Designing a minibinder against Csm2

The starting design is a helical minibinder of 73 residues that the prediction cannot place reliably on its target, the CRISPR system Cms protein Csm2 from Thermococcus. All structures and binding effects here are computed, and none is measured.

Target sequence: MGYNSFQGGGYSRNRGYQGQRQPPGNDKIEEIKRSAKNFFEWSAQERLQNAMELGKYLSHNLKTNQIRRVLEIARRIHLEIRRGKERDFVDDVVRMRYLLAYAVGKTTNRNQREALKNFYEILDQMLDVIMKPKDSEDLKPAEKFEIFYDFLQAVVAYHKFYGGVD

Starting binder sequence: SEEEIEELLEEYGGMTEEELEEDLEEFAYDYLMVFGEDWKDKIREYFKDEYPPEILEKVFKRALKKFREEEAQ

Predicted structure:
């Protein structure tokens, strides 16, 4: 009963509990935000830990359809890469960044919008690095996108694991 | 086609067909709002290989109607 159950089930609604039983806080998310520009330098353990912490945070604050929509935007680019149809990859990533920003702006619930904005800021930094390759890098932008897509899938999986709404 | 719809709903964690249609409609509407009606055919192309045509046409017509109504205001 993740995010929705906390409002109704007493996760943070008990008298006197709010100051002592806060959900995992923005501190972890702020750490992930600060390191997101270095995403491709994260170890496998760091990627797993950060996906788990981000998924847990989002399970309290975003509905399943909101996080699934983010995955669907990325999935189209993923499928184009898998089909060898990546001629417009840079434009497709730019469009993804626009659509994510729009999704944040149209969200009226303040808690959901803040969570989606934090998620967006993390993802947008990773996408920015993907779009700005360095001369000495071994991985092409599309290969970097696939690593990013794997991370996004993990975040969605942990969102469900920690009780995100069906 | 009915089998395709059922497989798609299972892939999305057992969403009802109505929930899938509403989600896809909102997604198509977001594209229209960001890129405008000139993109309507390209938006259809984005989805055509992943969704049954009957769902896609139904949903896209609703999204386009909603977009045009918003433009009229």
């Amino acid at each position: 009963m993740g995010y929705n159950s906390f409002q109704g089930g007493g996760y943070s609604r008990n008298r006197g509990y709010q100051g002592q039983r806060q959900p995992p806080g923005n501190d972890k998310i702020e750490e992930i935000k600060r390191s997101a520009k270095n995403f491709f330098e994260w170890s496998a353990q760091e990627r797993l830990q950060n996906a788990m912490e981000l998924g847990k945070y989002l399970s309290h604050n975003l509905k399943t359809n909101q996080i699934r929509r983010v995955l669907e935007i990325a999935r189209r680019i993923h499928l184009e890469i898998r089909r060898g149809k990546e001629r417009d990859f840079v434009d497709d990533v730019v469009r993804m960044r626009y659509l994510l920003a729009y999704a944040v702006g149209k969200t009226t619930n303040r808690n959901q919008r803040e969570a989606l904005k934090n998620f967006y800021e993390i993802l947008d930094q990773m996408l920015d690095v993907i779009m700005k390759p360095k001369d000495s890098e071994d991985l092409k932008p599309a290969e970097k996108f696939e690593i990013f897509y794997d991370f996004l899938q993990a975040v969605v999986a942990y969102h469900k694991f920690y009780g995100g709404v069906d | 086609s009915e089998e395709e719809i059922e497989e798609l709903l299972e892939e999305y964690g057992g969403m009802t067909e109505e929930e899938l249609e509403e989600d896809l409609e909102e997604f198509a509407y977001d594209y229209l709002m960001v890129f405008g009606e000139d993109w309507k055919d390209k938006i259809r192309e984005y989805f055509k290989d992943e969704y049954p045509p009957e769902i896609l046409e139904k949903v896209f017509k609703r999204a386009l109607k909603k977009f045009r109504e918003e433009e009229a205001q």

Every mutation is in the binder. Each mutant is built from, and compared with, the working design, meaning the best one so far.

Leu24, in helix 2, has no dependable contacts to begin with. Is it true that Leu24 to Ala would leave predicted binding unaffected? No, it would rise, and this mutant becomes the working design. The binder now has a defined position, with Ala24 just grazing the target's Arg69. So light a contact explains little, but the smaller side chain may let the helix settle.

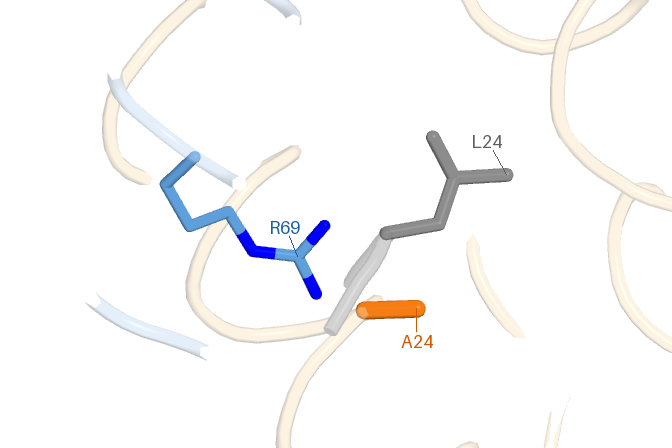
Leu24 to Ala near the target's Arg69, with the old side chain gray, the new one orange and target residues blue. Each close-up shows one of several predicted models, with close polar atoms joined by dashes; the description keeps to bonds found in a majority of the models.

Tyr12, in helix 1, rests against the target's Asn65 and Arg68 and hydrogen bonds to Arg68, Arg69 and Glu72. Tyr31, in helix 2, meets the target's Leu99. True or false: changing both to Trp alters predicted binding very little. False; it deteriorates. The binder's placement becomes uncertain, perhaps because a larger ring fits poorly at one or both sites.

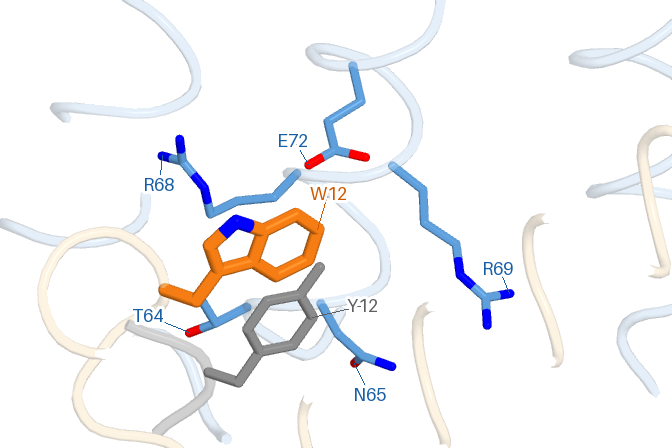
Tyr12 to Trp, with the target's Asn65, Arg68, Arg69 and Glu72.

Phe27, in helix 2, lies against the target's Arg69, Glu72 and Ile73, while Tyr31 touches its Leu99. Does Phe27 to Glu with Tyr31 to Val send predicted binding up, down or nowhere? Far down. No reliable placement remains. Both aromatic rings are gone, and the new acid could repel the target's Glu72, but their effects cannot be separated.

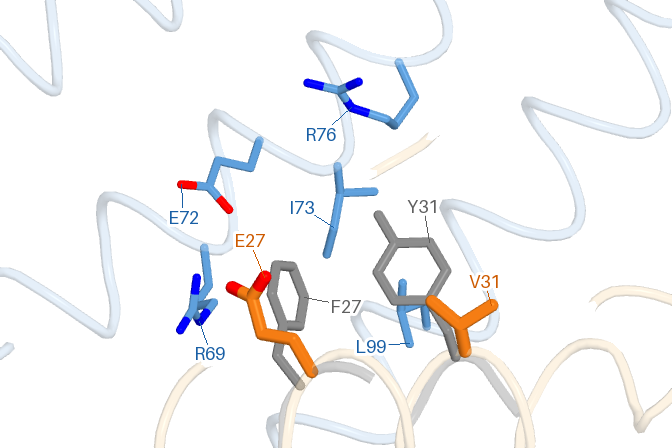
Phe27 to Glu and Tyr31 to Val, overlaid on the earlier pose, with the target's Arg69, Glu72, Ile73 and Leu99.

Leu8, in helix 1, brushes the target's Arg68. In helix 3, Lys42 forms a salt bridge with the target's Asp88, and Tyr46 leans on its Arg76 with a hydrogen bond involving the backbone. Is predicted binding lost with Leu8 to Val, Lys42 to Glu and Tyr46 to Leu? Yes, it declines steeply, leaving the pose uncertain. Reversing a charge beside an acid and removing the tyrosine ring are both plausible causes.

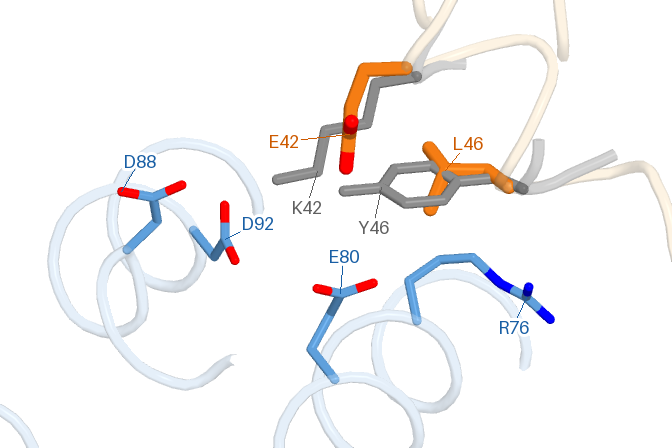
Tyr46 to Leu and Lys42 to Glu, overlaid on the earlier pose, with the target's Arg76 and Asp88.

Phe35, in helix 2, rests on the target's Arg95. Glu50, in helix 3, forms salt bridges with the target's Arg68, Arg75 and Arg76 but also presses against its Glu72. Would Phe35 to Leu with Glu50 to Val leave predicted binding unaffected? No, it would rise greatly, and both mutations are kept. Leu35 still meets Arg95 and Val50 meets Glu72. The binder's Tyr31 now reaches the target's Ile73, while Tyr12 loses its hydrogen bond to Glu72. Relief of repulsion between the two acids may outweigh the lost salt bridges, though Leu35 could contribute too.

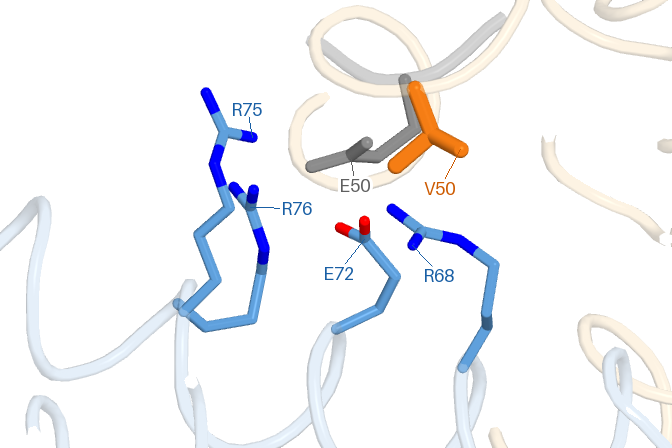
Glu50 to Val, with the target's Arg68, Glu72, Arg75 and Arg76.

Neither Glu17 in helix 2 nor Pro53 in helix 4 touches the target consistently. True or false: Glu17 to Arg with Pro53 to Lys changes predicted binding very little. False; it improves, and the pair joins the working design. The new residues make no lasting contact either, so the interface does not explain the gain.

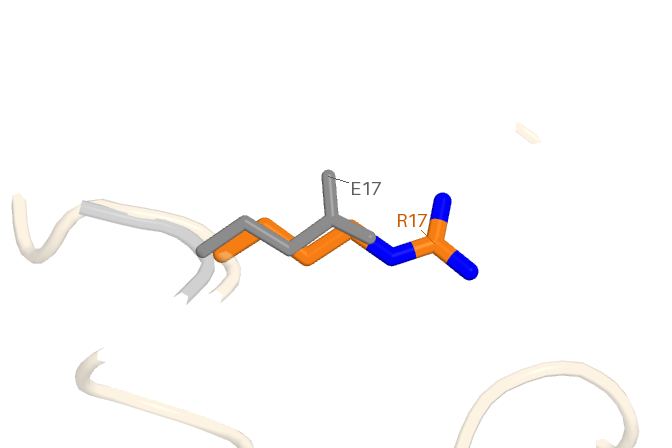
Glu17 to Arg, with no target residue close enough to draw.

Tyr12 lies against the target's Asn65 and Arg68, Met33 in helix 2 against its Tyr102, and Tyr46 against its Arg76. Up, down or flat: what is predicted for Tyr12 to Gln, Met33 to Tyr and Tyr46 to Asp together? Down, by a wide margin. Gln12 keeps only Asn65, and Tyr33 still meets Tyr102. Asp46 pairs with Arg76 but sits near the target's Glu80, which now pairs with the binder's Lys42. The binder's Asp49 loses its bridge to Arg76. The new charge pairs apparently cannot offset what is lost.

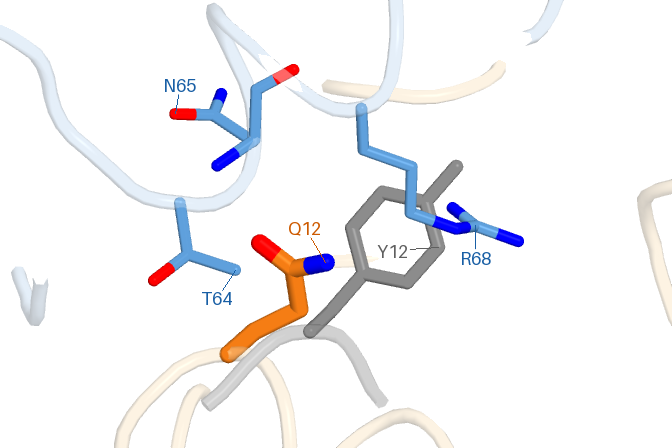
Tyr12 to Gln, with the target's Thr64, Asn65 and Arg68.

Gly13, in a loop, skims the target's Thr64 and Asp166. Glu26, in helix 2, forms salt bridges with the target's Arg69 and Lys106, and Met33 meets its Tyr102. Is predicted binding lost with Gly13 to Asn, Glu26 to Trp and Met33 to Lys? Yes, it falls sharply, and the binder has no settled position. Removing an acid and adding a base probably suits this positive patch poorly.

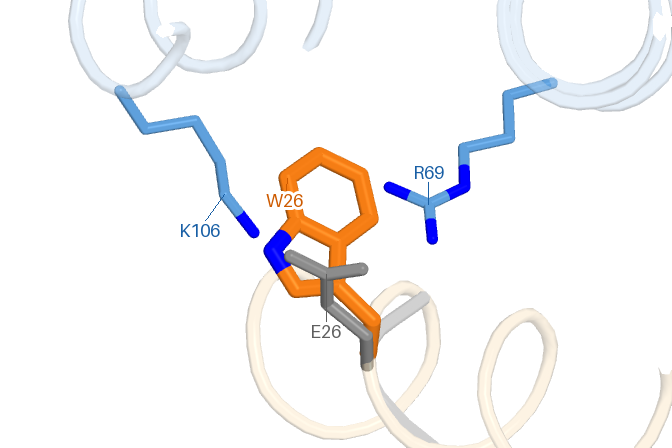
Glu26 to Trp, overlaid on the earlier pose, with the target's Arg69 and Lys106.

Val50 touches the target's Glu72, whereas Arg44 in helix 3 and Glu71 in helix 4 have no regular partner on the target. Is it true that Arg44 to Lys, Val50 to Ile and Glu71 to Lys would leave predicted binding unaffected? No, it would rise, and all three are carried forward. Ile50 stays against Glu72, and neither lysine engages the target. The larger branched side chain may fill the space better, but the contacts do not establish this.

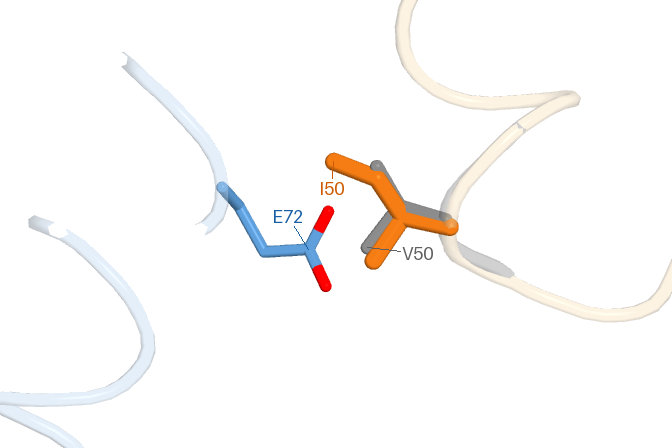
Val50 to Ile, with the target's Glu72.

Asp23, in helix 2, hydrogen bonds to the target's Asn65 and holds its Arg69 through a salt bridge and a backbone hydrogen bond. Tyr46 bonds to the target's Arg76. True or false: Asp23 to Ser with Tyr46 to Phe hardly changes predicted binding. False; it deteriorates severely. The pose becomes unreliable, possibly because the mutant gives up both a charge and the tyrosine's hydroxyl.

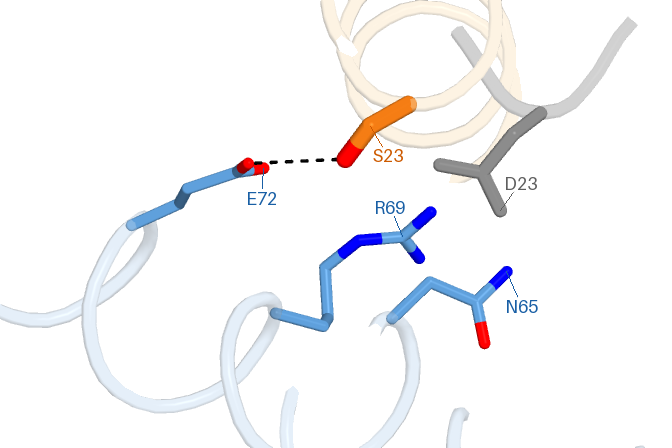
Asp23 to Ser, with the target's Asn65, Arg69 and Glu72.

Asp23 and Phe27 both contact the target's Arg69, with Asp23 also reaching its Asn65 and Phe27 its Glu72 and Ile73. Does predicted binding go up, go down or stay flat with Asp23 to Gln and Phe27 to Tyr? It goes far down, with no trustworthy placement. Glutamine cannot form a salt bridge, and the added hydroxyl may crowd the ring's site.

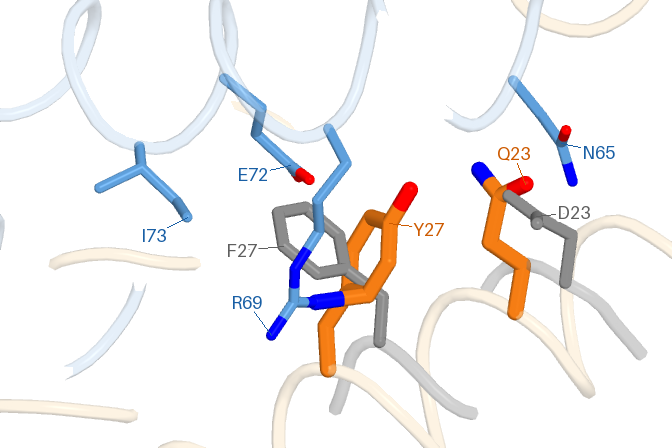
Phe27 to Tyr and Asp23 to Gln, with the target's Asn65, Arg69, Glu72 and Ile73.

Glu11, in helix 1, forms a salt bridge with the target's Arg68, and Phe27 spans its Arg69, Glu72 and Ile73. Is predicted binding lost with Glu11 to Tyr and Phe27 to Met? Yes, it declines heavily. Tyr11 touches Arg68 without a charge pair, and Met27 reaches only Arg69. The binder's Asp23, Glu26 and Asp30 each lose an interaction with Arg69, suggesting that the ring helps hold this arginine among the acids.

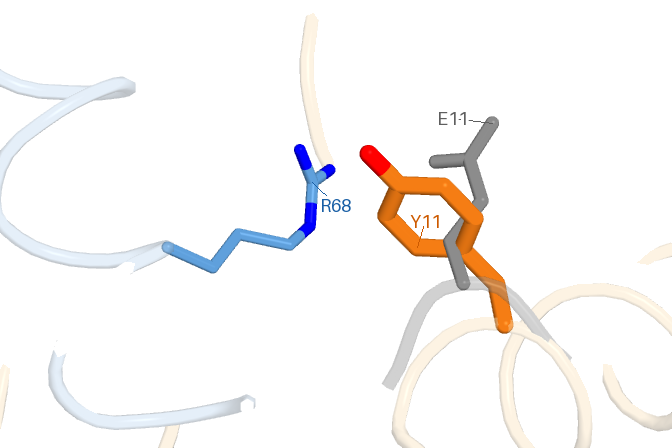
Glu11 to Tyr, with the target's Arg68.

Tyr46 lies along the target's Arg76 and shares a backbone hydrogen bond with it. Would Tyr46 to Phe alone leave predicted binding unaffected? No, it would drop. The ring still meets Arg76, but the hydrogen bond disappears, as does the bridge from the binder's Asp49 to that arginine. The hydroxyl probably helps organize this site. The larger fall when Asp23 to Ser accompanies this mutation suggests that Asp23 matters too.

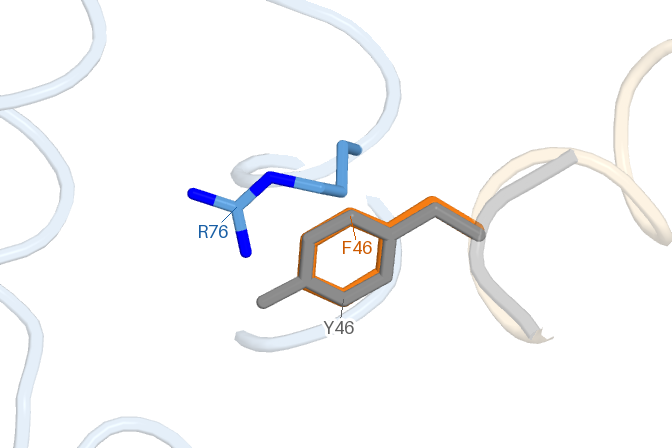
Tyr46 to Phe, with the target's Arg76.

Tyr31 covers the target's Ile73 and Leu99. Asp49, in helix 3, forms salt bridges with the target's Arg76 and Arg83, makes a backbone hydrogen bond with Arg75 and touches Leu79. True or false: Tyr31 to Arg with Asp49 to Gln changes predicted binding very little. False; it is much weaker, and the placement is uncertain. A charge on a hydrophobic patch and an acid removed from among arginines could each be costly.

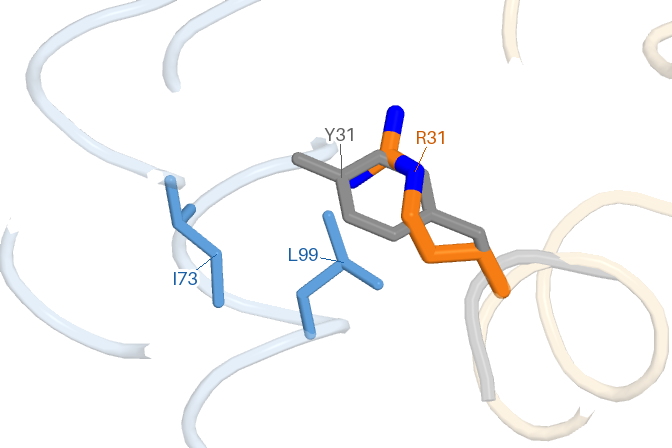
Tyr31 to Arg, overlaid on the earlier pose, with the target's Ile73 and Leu99.

Asp23 pairs with the target's Arg69, and Asp49 with its Arg76 and Arg83. Up, down or flat: how does changing both to Asn affect predicted binding? Down, and steeply. The binder no longer settles in a clear position. Asparagine has nearly the same shape as aspartate, so charge seems important at one or both sites.

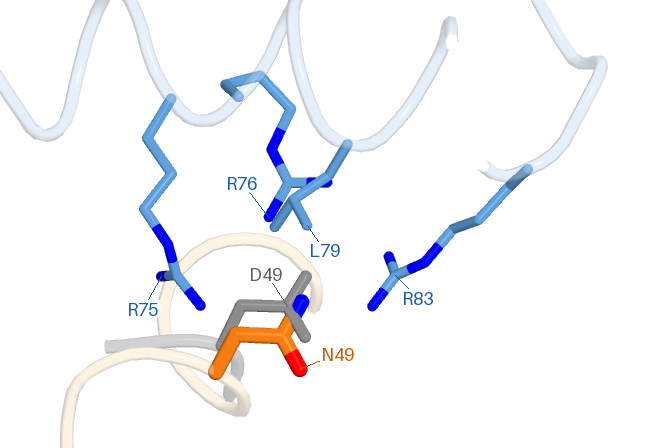
Asp49 to Asn, overlaid on the earlier pose, with the target's Arg75, Arg76, Leu79 and Arg83.

Glu11 pairs with the target's Arg68, Gly13 skims its Thr64 and Asp166, and Phe27 rests on its Arg69, Glu72 and Ile73. Is predicted binding lost with Glu11 to Ala, Gly13 to Asp and Phe27 to Arg? Yes, to a large degree. Asp13 gains bonds to the target's Thr64 and Lys160, but Ala11 only grazes Arg68. Arg27 leaves Ile73 and brings positive charge beside Arg69. The binder's acids loosen their hold on Arg69, as they do with Met27, again pointing to the missing ring.

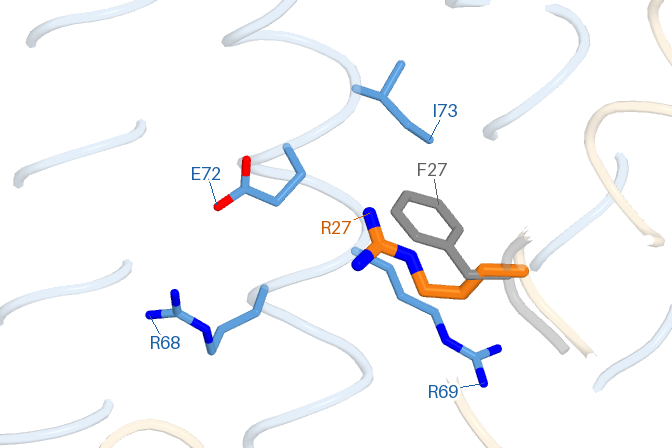
Phe27 to Arg, with the target's Arg68, Arg69, Glu72 and Ile73.

Tyr31 touches the target's Ile73 and Leu99, and Tyr46 its Arg76. Is it true that Tyr31 to Leu with Tyr46 to Phe would leave predicted binding unaffected? No, it would drop greatly. Leu31 keeps only Leu99, while Phe46 meets Arg76 and Glu72. The binder's Phe27 loses Glu72, and Asp49 loses its bonds to Arg75 and Arg76. The fall exceeds that with Phe46 alone, suggesting that leucine is too small to replace Tyr31.

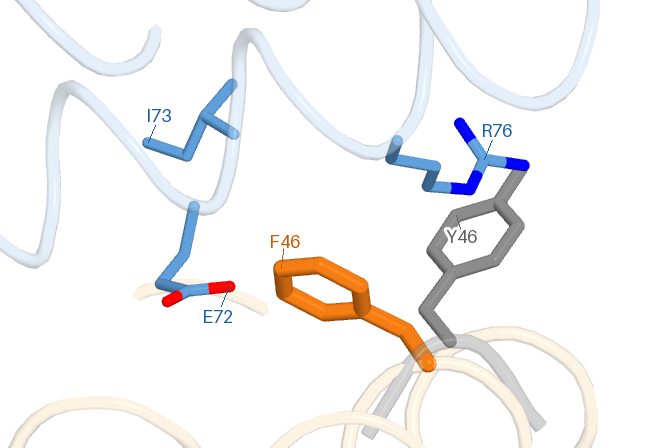
Tyr46 to Phe, with the target's Glu72, Ile73 and Arg76.

Glu26 forms salt bridges with the target's Arg69 and Lys106. True or false: Glu26 to Gln changes predicted binding very little. False; it deteriorates. Gln26 only brushes those residues. Farther away, the binder's Tyr46 alters its hydrogen bonding to the target's Arg76, and Asp49 loses its bridge there. With size almost unchanged, the missing charge is the likely cause.

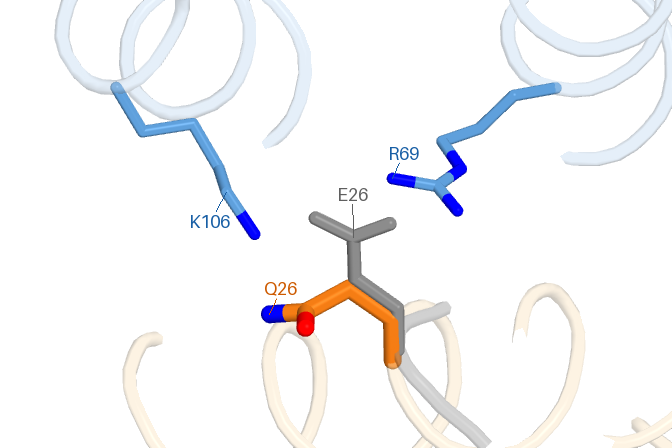
Glu26 to Gln, with the target's Arg69 and Lys106.

Glu26 bridges the target's Arg69 and Lys106, next to Phe27 on its Arg69, Glu72 and Ile73. Do Glu26 to Trp and Phe27 to Leu move predicted binding up, down or not at all? Far down. The pose is no longer dependable, probably because Arg69 loses both an acidic partner and the ring beside it.

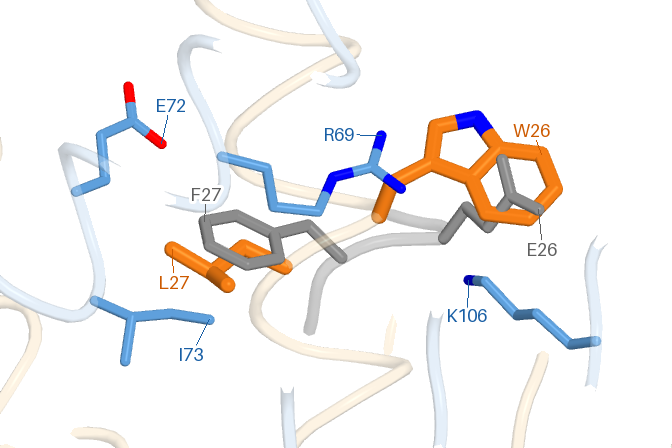
Phe27 to Leu and Glu26 to Trp, with the target's Arg69, Glu72, Ile73 and Lys106.

The best design overall carries Glu17 to Arg, Leu24 to Ala, Phe35 to Leu, Arg44 to Lys, Glu50 to Ile (by way of Val), Pro53 to Lys and Glu71 to Lys. It is predicted to bind far better than the starting design, with a confidently modelled interface.

Final binder sequence: SEEEIEELLEEYGGMTREELEEDAEEFAYDYLMVLGEDWKDKIKEYFKDIYPKEILEKVFKRALKKFREEKAQ

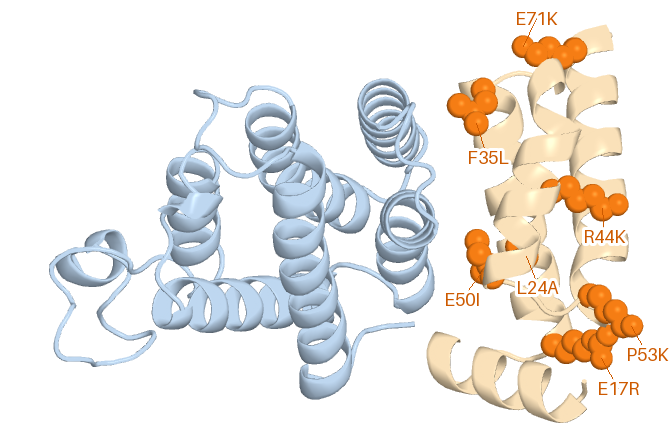
The final complex, with the target pale blue, the binder pale orange and side chains that differ from the start as orange spheres.

The predictions favor a binder that meets Csm2's basic residues with acids. The binder's Asp23, Glu26 and Asp30 gather around the target's Arg69, with the latter two also reaching Lys106. Asp49 serves the target's Arg76 and Arg83, and Glu11 its Arg68. Glu26 offers the cleanest evidence, since it is neutralized on its own.

They also favor aromatic rings: the binder's Phe27 over the target's Arg69 and Ile73, Tyr31 over Ile73 and Leu99, Tyr12 by Asn65 and Arg68, and Tyr46, hydroxyl included, at Arg76. The binder's Met33, Val34, Leu35 and Trp39 extend the interface across the target's Arg95, Tyr98, Leu99 and Tyr102. A small side chain is preferred at binder position 24, and a branched hydrophobic one appears to suit position 50.

The changes to avoid, by these predictions, are neutralizing the interface acids, replacing those rings and placing an acid against the target's Glu72, though much of that evidence comes from mutations made together.